Biochemist: The target is a putative gamma-glutamylcyclotransferase from Morchella, and the stretch shown may be just one domain. Target sequence: MTIPTTLPADESSTPVFVYGSLMSPKILYGIIGSPPNLTPTLLKAQMAPATLHAHKRHSVQGADFPAVVQTGVDTDSVHGFLVTGLTEAQKGRINSFEGYLYTSERVNIVLEGGKSCWASVYVWAGKVEDLGAKEWTFEAFKMTRMYSRWGQGE

The binder is a 72-residue minibinder. Starting sequence: MKLFKSLDDVPEELFKEFQRLAFEALKIGEKLSPKKKLKVHILVKESYQDLLLGFVSDFSDFVEEFKEIVNN

Predicted complex (target, then binder):
Amino acid sequence: MTIPTTLPADESSTPVFVYGSLMSPKILYGIIGSPPNLTPTLLKAQMAPATLHAHKRHSVQGADFPAVVQTGVDTDSVHGFLVTGLTEAQKGRINSFEGYLYTSERVNIVLEGGKSCWASVYVWAGKVEDLGAKEWTFEAFKMTRMYSRWGQGE
Amino acid sequence: MKLFKSLDDVPEELFKEFQRLAFEALKIGEKLSPKKKLKVHILVKESYQDLLLGFVSDFSDFVEEFKEIVNN
């Protein structure tokens, strides 16, 4: 793994690639707990821009949250963030937040500069016909009641 | 309005109550049309996320939304 270690006393588990609501730091830290000294530097160290290839992000019909499916098409990509420095407890909280409509997949993630590392991603475990044809975007999510409630103050 | 500062502050009895309500909602949802079934799954996920983030102290809105899906 090439991602910088977070601050001292770190018991890191496998990094998580996030591509939906958890791309909001407010929502992420609402689930995993905000460190007492969270600074922009620490945030950038824990949440790094990243790309997942051979996958496509979809809207879910009737929902404000997205889902990713593996396509096997190398030119399909999903932009998101690699979250590092998670304890096992924090990863368990993310797992609960995503829930049973998703399953965890081990994937290769490409960071800025071309370096790669292994991470977990939550992929759609439901029916493919329940996904929308339109790609979900964070900008559209920011216009939802869900974001106004959960991401307030960003 | 956020009601609990962190996941650790959310009372355990709320999680137990939600688990029971969600289980019953999903059981009924299995008997509904595919579109209604999906709406039930979405409601359960979003309501649980609300609970985890500390925005929920009771489930009256969950029950009302569930009834709307069933009776649509």

Structures and effects alike come from a structure prediction model's view of the interface, and none has been confirmed by experiment. Starting with L38I/Y48H on the binder's second helix, does this mutant reduce the binder's affinity for the target?

Structural biologist: Yes, it's predicted to reduce it. In the starting design, L38 packs against D130 of the target and Y48 against S96. In the mutant, neither I38 nor H48 keeps a steady contact. The whole binder also sits differently, so the loss can't be pinned on either swap. The starting design remains the running best.

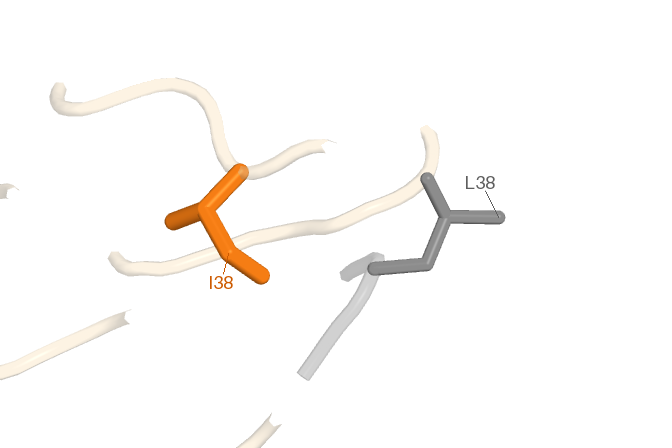
Close-up of L38I, with the old side chain in gray and the new one in orange; no target residue is close enough to be drawn. Only one of the repeated predictions is pictured each time, with dashes for its possible hydrogen bonds; the discussion ignores those that don't recur across predictions.

Biochemist: Next is H41I/L53Y, also on helix 2. Does it make the binder stick better to the target?

Structural biologist: No, it's predicted to make binding much worse. In the running best, H41 hydrogen-bonds to the target's Y100 and lies against Y100 and L101, while L53 fills a greasy patch made by G30, I31, F97 and W150. The model finds no pose for the mutant that it trusts, so new contacts can't be read. One likely factor is that isoleucine can't make a side-chain hydrogen bond to Y100.

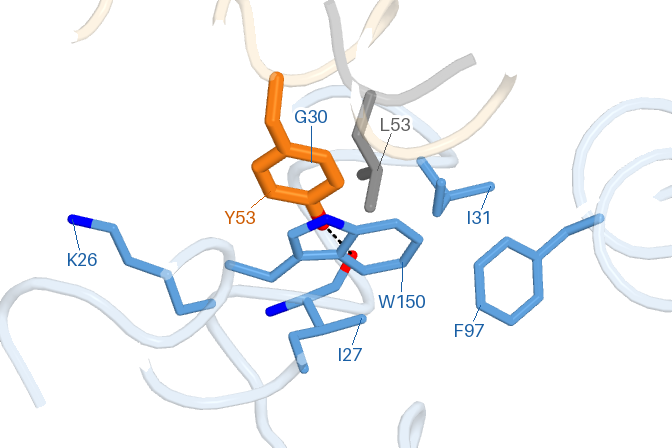
Close-up of L53Y, with target residues K26, I27, G30, I31, F97 and W150.

Biochemist: Relative to the running best, would L26W/Q49W be expected to raise or lower binding?

Structural biologist: Lower it, most likely, and by a lot. L26, on helix 1, only grazes Y100 of the target, and W26 packs there properly. Q49, on helix 2, hydrogen-bonds to the backbone of F97 and rests on F97 and W150. W49 contacts G30, I31 and W150 instead. The binder shifts, losing the D8–R93 salt bridge and H41's contacts with Y100. The likely problem is that added aromatic surface doesn't repay those lost polar contacts.

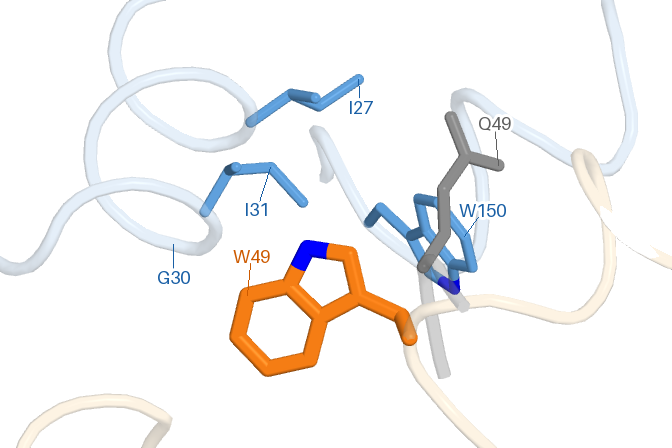
Close-up of Q49W, with target residues I27, G30, I31 and W150.

Biochemist: What is the net effect on binding when the running best is altered to give I42A/L53A?

Structural biologist: A large predicted loss. I42 packs on the target's G62, A63 and F65, at the other end of helix 2 from L53 and its patch around G30, I31, F97 and W150. Alanine is much smaller, so both sites probably lose hydrophobic contact. The modelled pose isn't reliable enough to show what remains, and the swaps can't be separated.

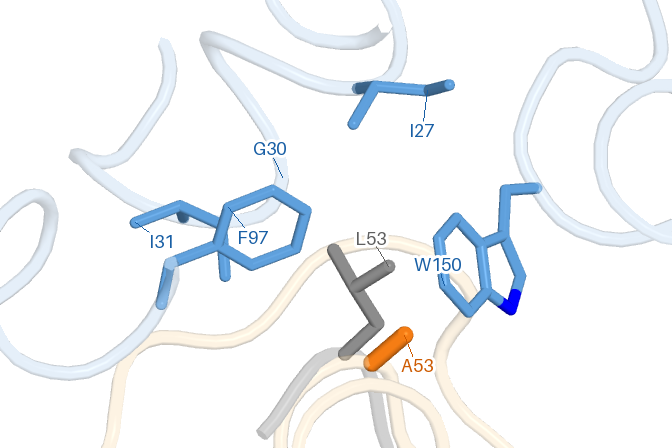
Close-up of L53A, with target residues I27, G30, I31, F97 and W150.

Biochemist: How's binding affected by L26M/L52A?

Structural biologist: Negatively, and strongly, according to the prediction. M26 gains contact with Y100. L52, on helix 2, packs on S96 and F97 of the target, whereas A52 just grazes G30 and I31. H41 also loses its hydrogen bond to Y100. Lost hydrophobic surface at 52 is a reasonable suspect, though L26M came along with it.

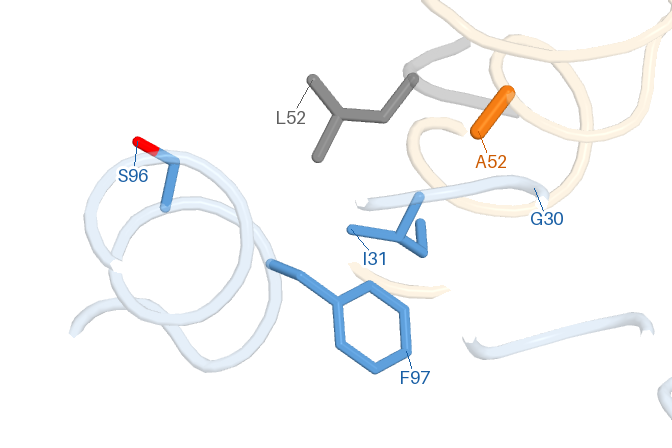
Close-up of L52A, with target residues G30, I31, S96 and F97.

Biochemist: Would D50L/L52F hurt how this binder sticks to the target?

Structural biologist: Yes, it's predicted to hurt badly. D50, near the end of helix 2, forms a salt bridge with the target's R149 and a hydrogen bond to W150; L50 holds no steady contact. F52 does reach G30, I31 and F97, but the binder shifts and D8 loses its salt bridge with R93. Leucine has no charge to offer R149, which probably contributes.

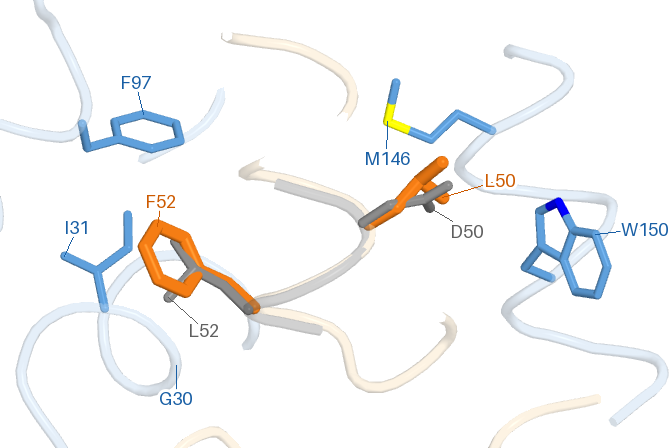
Close-up of L52F and D50L, with target residues G30, I31, F97, M146 and W150.

Biochemist: Does V44I/V56I reduce the binder's affinity for the target?

Structural biologist: No, it's predicted to raise it. The contacts don't say why: residue 44, on helix 2, grazes Y100 both before and after, and residue 56, in the loop beyond that helix, has no steady target contact either way. Neither swap can be credited alone. Both are carried forward, so the running best now has I44 and I56.

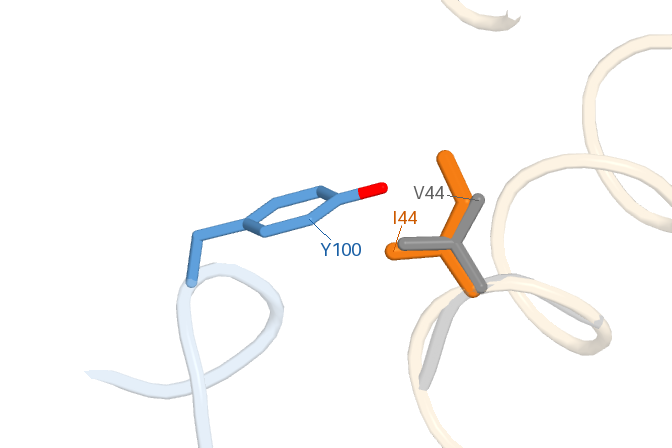
Close-up of V44I, with target residue Y100.

Biochemist: On that new background, does L26E/F55Y make the binder stick better?

Structural biologist: No, the model expects much worse binding. That's surprising from the contacts alone. E26 gains a hydrogen bond to Y100, and Y55, in the loop after helix 2, still packs on R149 and W150 while its side chain bonds to the backbone of R149. The binder's position shifts, but the listed contacts don't explain the size of the drop.

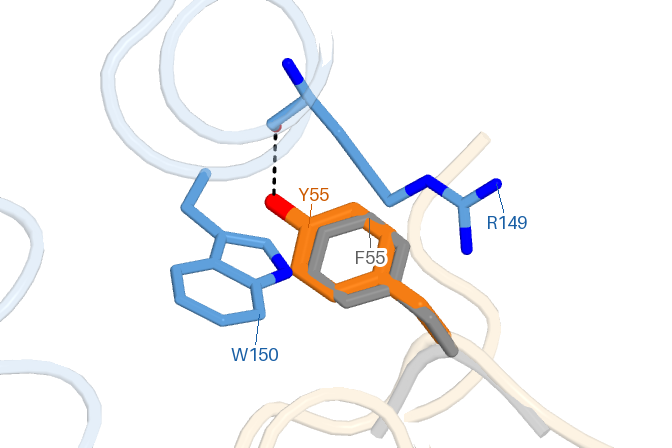
Close-up of F55Y, with target residues R149 and W150.

Biochemist: Relative to the running best, would L7F/L52V be expected to raise or lower binding?

Structural biologist: Lower it, most likely. In the loop before helix 1, F7 still packs on the target's R93, as L7 did. On helix 2, V52 keeps F97 but drops S96. Valine is smaller than leucine, which may cost some contact, but the swaps were made together.

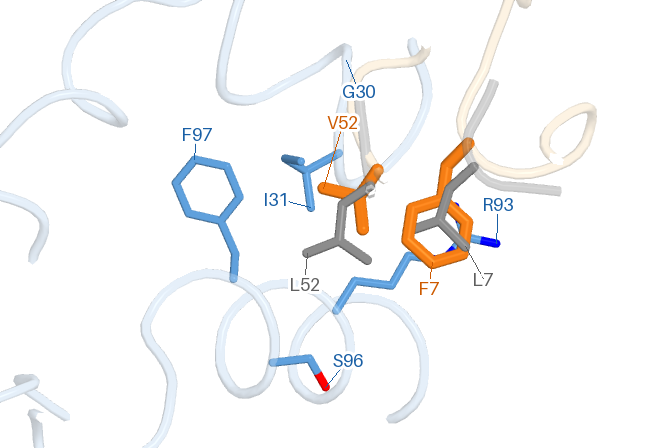
Close-up of L52V and L7F, with target residues G30, I31, R93, S96 and F97.

Biochemist: What is the net effect on binding when the running best is altered to give L38I/K45W?

Structural biologist: A large net loss, by prediction. K45, mid-helix 2, has a salt bridge with the target's E98, hydrogen bonds to the backbone of F97 and E98, and packing on F65 and Y102. W45 swings to S21, F65, F97, M146 and W150, and I38 trades Q61 and D130 for V60. The binder shifts too. Tryptophan can't replace lysine's positive charge beside E98, a likely part of the cost.

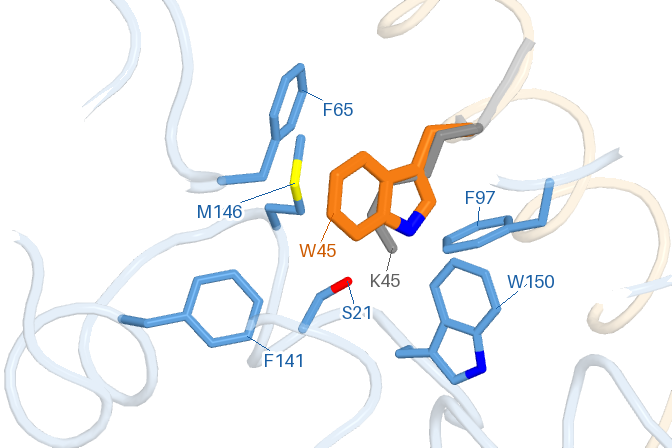
Close-up of K45W, with target residues S21, F65, F97, F141, M146 and W150.

Biochemist: How's binding affected by M1H/L52F?

Structural biologist: Negatively, with a large predicted drop. M1, at the start of the chain, has no steady contact to lose, while L52 packs on S96 and F97. The mutant's pose is too uncertain to interpret. Phenylalanine may be too bulky for L52's place, but that's only an inference.

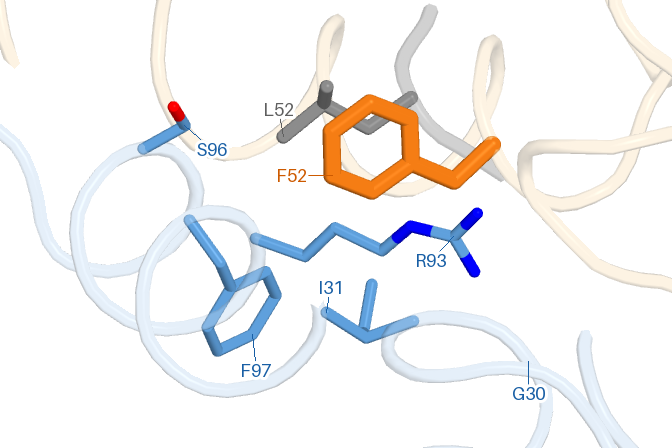
Close-up of L52F, with target residues G30, I31, R93, S96 and F97.

Biochemist: Would I44E/Q49N hurt how this binder sticks to the target?

Structural biologist: Yes, it's predicted to hurt a great deal. I44 only brushes Y100, whereas Q49 hydrogen-bonds to the backbone of F97 and packs on F97 and W150. Asparagine is polar like glutamine but shorter, so it may not reach as well. The model isn't sure of the pose, and I44E adds a charge at the same time, so the cause stays open.

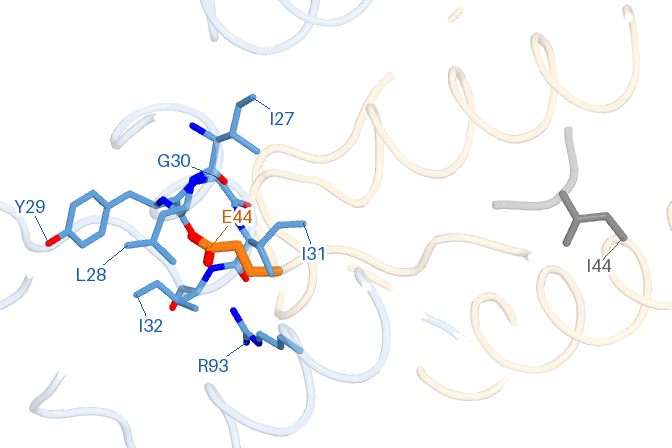
Close-up of I44E, with target residues I27, L28, Y29, G30, I31, I32 and R93.

Biochemist: Does K45E/L52F reduce the binder's affinity for the target?

Structural biologist: Yes, by a wide margin in the prediction. E45 still packs on F65 and now L101, but the salt bridge with E98 and the backbone hydrogen bonds are gone. F52 actually touches more of the target: I31, R93, S96 and F97. The likeliest trouble is glutamate's negative charge facing E98, though L52F could contribute.

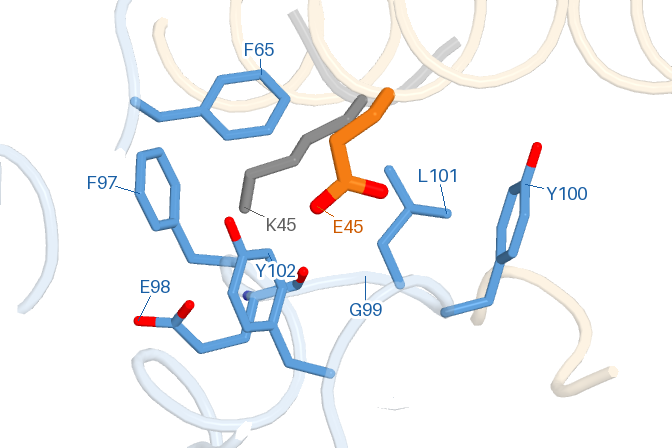
Close-up of K45E, with target residues F65, F97, E98, G99, Y100, L101 and Y102.

Biochemist: Does H41R/D50E make the binder stick better to the target?

Structural biologist: No, binding is predicted to get much worse. R41 still packs on Y100 and L101, but bonds to the backbone of Y100. E50 keeps the salt bridge with R149 yet loses both the hydrogen bond and the packing on W150. The binder shifts, and K45 and Q49 each lose a backbone hydrogen bond. Glutamate's extra length may suit W150 poorly, so charge alone doesn't seem to be enough at 50.

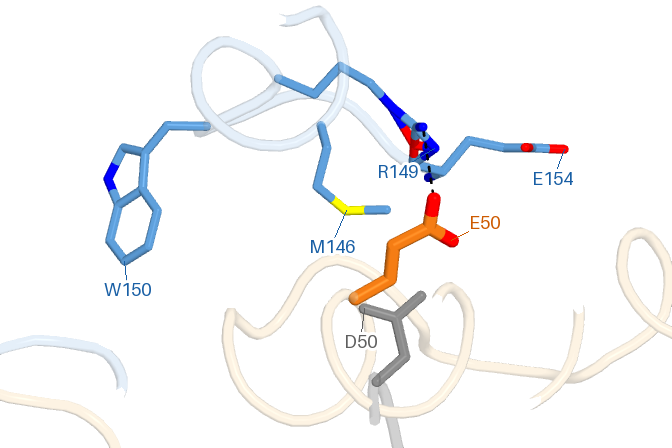
Close-up of D50E, with target residues M146, R149, W150 and E154.

Biochemist: Relative to the running best, would L26Y/Y48F be expected to raise or lower binding?

Structural biologist: Lower it substantially, most likely. Locally, both swaps look sound: Y26 packs on Y100, and F48 keeps S96 and adds F97. But the binder shifts, and H41, K45 and Q49 all lose hydrogen bonds. Those losses probably outweigh the extra aromatic contact, and neither swap can be singled out.

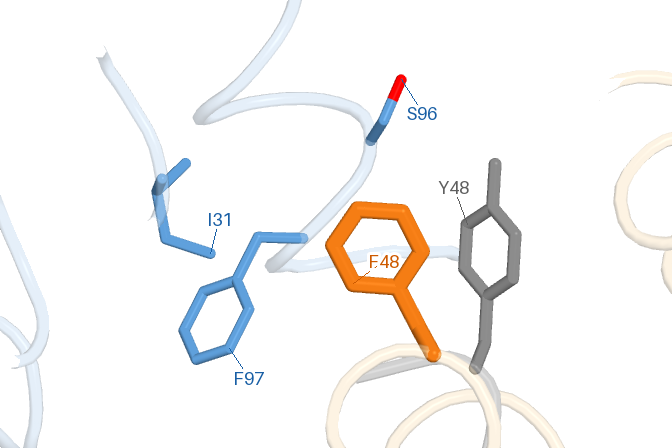
Close-up of Y48F, with target residues I31, S96 and F97.

Biochemist: What is the net effect on binding when the running best is altered to give D8G/L53A?

Structural biologist: A net loss, by prediction. D8, in the loop before helix 1, has a salt bridge with the target's R93; G8 has no side chain to make one. A53 keeps W150 but loses G30, I31 and F97. Both changes remove something plausible, so the blame is shared.

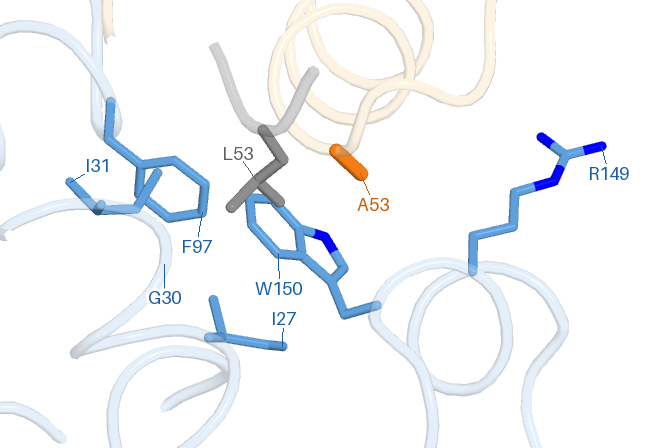
Close-up of L53A, with target residues I27, G30, I31, F97, R149 and W150.

Biochemist: How's binding affected by K2T/L53I?

Structural biologist: Negatively, and the predicted drop is large. Residue 2 has no steady target contact before or after. I53 leaves G30, I31 and F97 to sit on R149 and W150, the binder shifts, and H41 loses its hydrogen bond to Y100. Isoleucine is as greasy as leucine, so its different shape may be what matters.

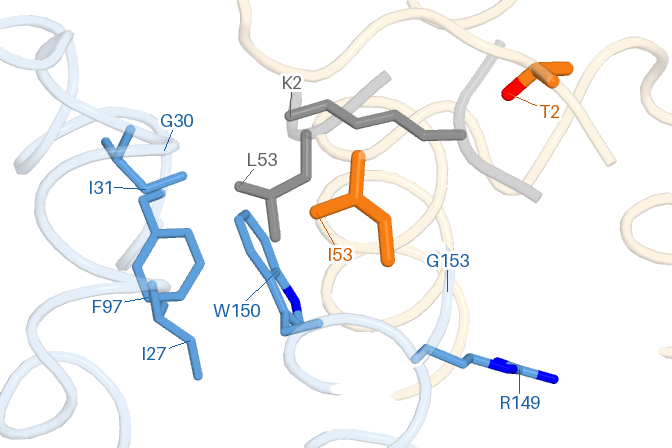
Close-up of L53I and K2T, with target residues I27, G30, I31, F97, R149, W150 and G153.

Biochemist: Would H41D/K45R hurt how this binder sticks to the target?

Structural biologist: No, it should help, according to the model. D41 keeps the hydrogen bond to Y100 and the packing on Y100 and L101. R45 keeps the salt bridge with E98, its backbone hydrogen bond there, and the packing on F65 and Y102, giving up only the bond to F97's backbone. Arginine preserves the positive charge facing E98, which fits, but the gain belongs to the pair. Both swaps join the running best.

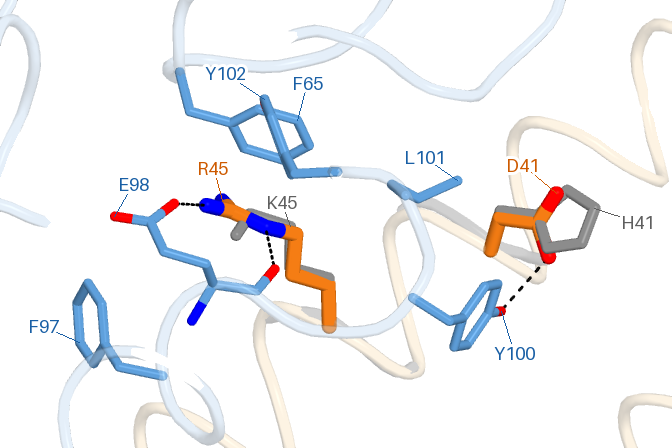
Close-up of K45R and H41D, with target residues F65, F97, E98, Y100, L101 and Y102.

Biochemist: Does D50N/L53Y, made on that background, reduce the binder's affinity for the target?

Structural biologist: Yes, it's predicted to reduce it. N50 hydrogen-bonds to R149 and W150, but a neutral side chain can't form the salt bridge D50 has with R149. Y53 keeps G30, I31 and W150, and adds F97 and a hydrogen bond to the backbone of I27. Losing the charge pair is a plausible reason, though L53Y may share it.

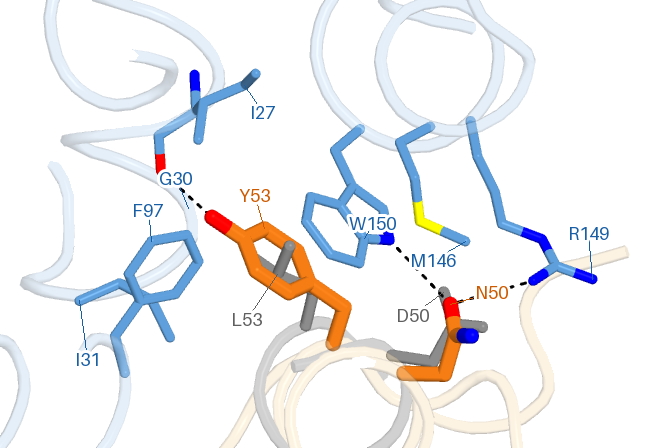
Close-up of L53Y and D50N, with target residues I27, G30, I31, F97, M146, R149 and W150.

Biochemist: So which design comes out on top?

Structural biologist: The H41D/K45R mutant, which also carries V44I/V56I. It's predicted to bind far better than the starting design. Final sequence: MKLFKSLDDVPEELFKEFQRLAFEALKIGEKLSPKKKLKVDILIRESYQDLLLGFISDFSDFVEEFKEIVNN

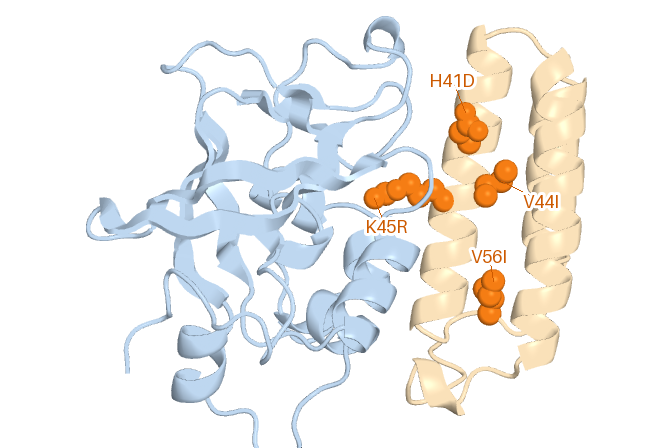
The whole final complex, with the target in pale blue, the binder in pale orange, and the side chains that differ from the start as orange spheres.

Biochemist: What does this target want from a binder, then?

Structural biologist: The predictions favor a helix with greasy and charged positions each matched to their neighbors. L53 sits against G30, I31 and W150, and L52 against I31, S96 and F97. Leucine is favored at both: alanine, isoleucine and tyrosine at 53, and alanine, valine and phenylalanine at 52, all came in mutants predicted to be worse. I42 covers G62, A63 and F65, and its one replacement, alanine, also came in a losing pair.

Charge matters around that core. Position 45 wants a positive side chain facing E98: lysine and arginine both serve, while tryptophan and glutamate appear only in much weaker mutants. Position 50 favors aspartate, which pairs with R149 and also bonds to W150; leucine, glutamate and asparagine all fared worse. D8 opposite R93 looks worth keeping, on thinner evidence. At 41, aspartate sits in the best design, touching Y100 and L101, while isoleucine and arginine came with large losses. Q49, with its side chain on F97's backbone, is also best left alone, since tryptophan and asparagine both came in poor mutants.

What to avoid is trading these matched contacts for sheer bulk, or judging a swap by its own new contacts. At 26, bigger or more polar side chains gained contact with Y100, yet every mutant carrying one was predicted to bind much worse. Since every mutant paired two swaps, these are leanings rather than proof for any single residue.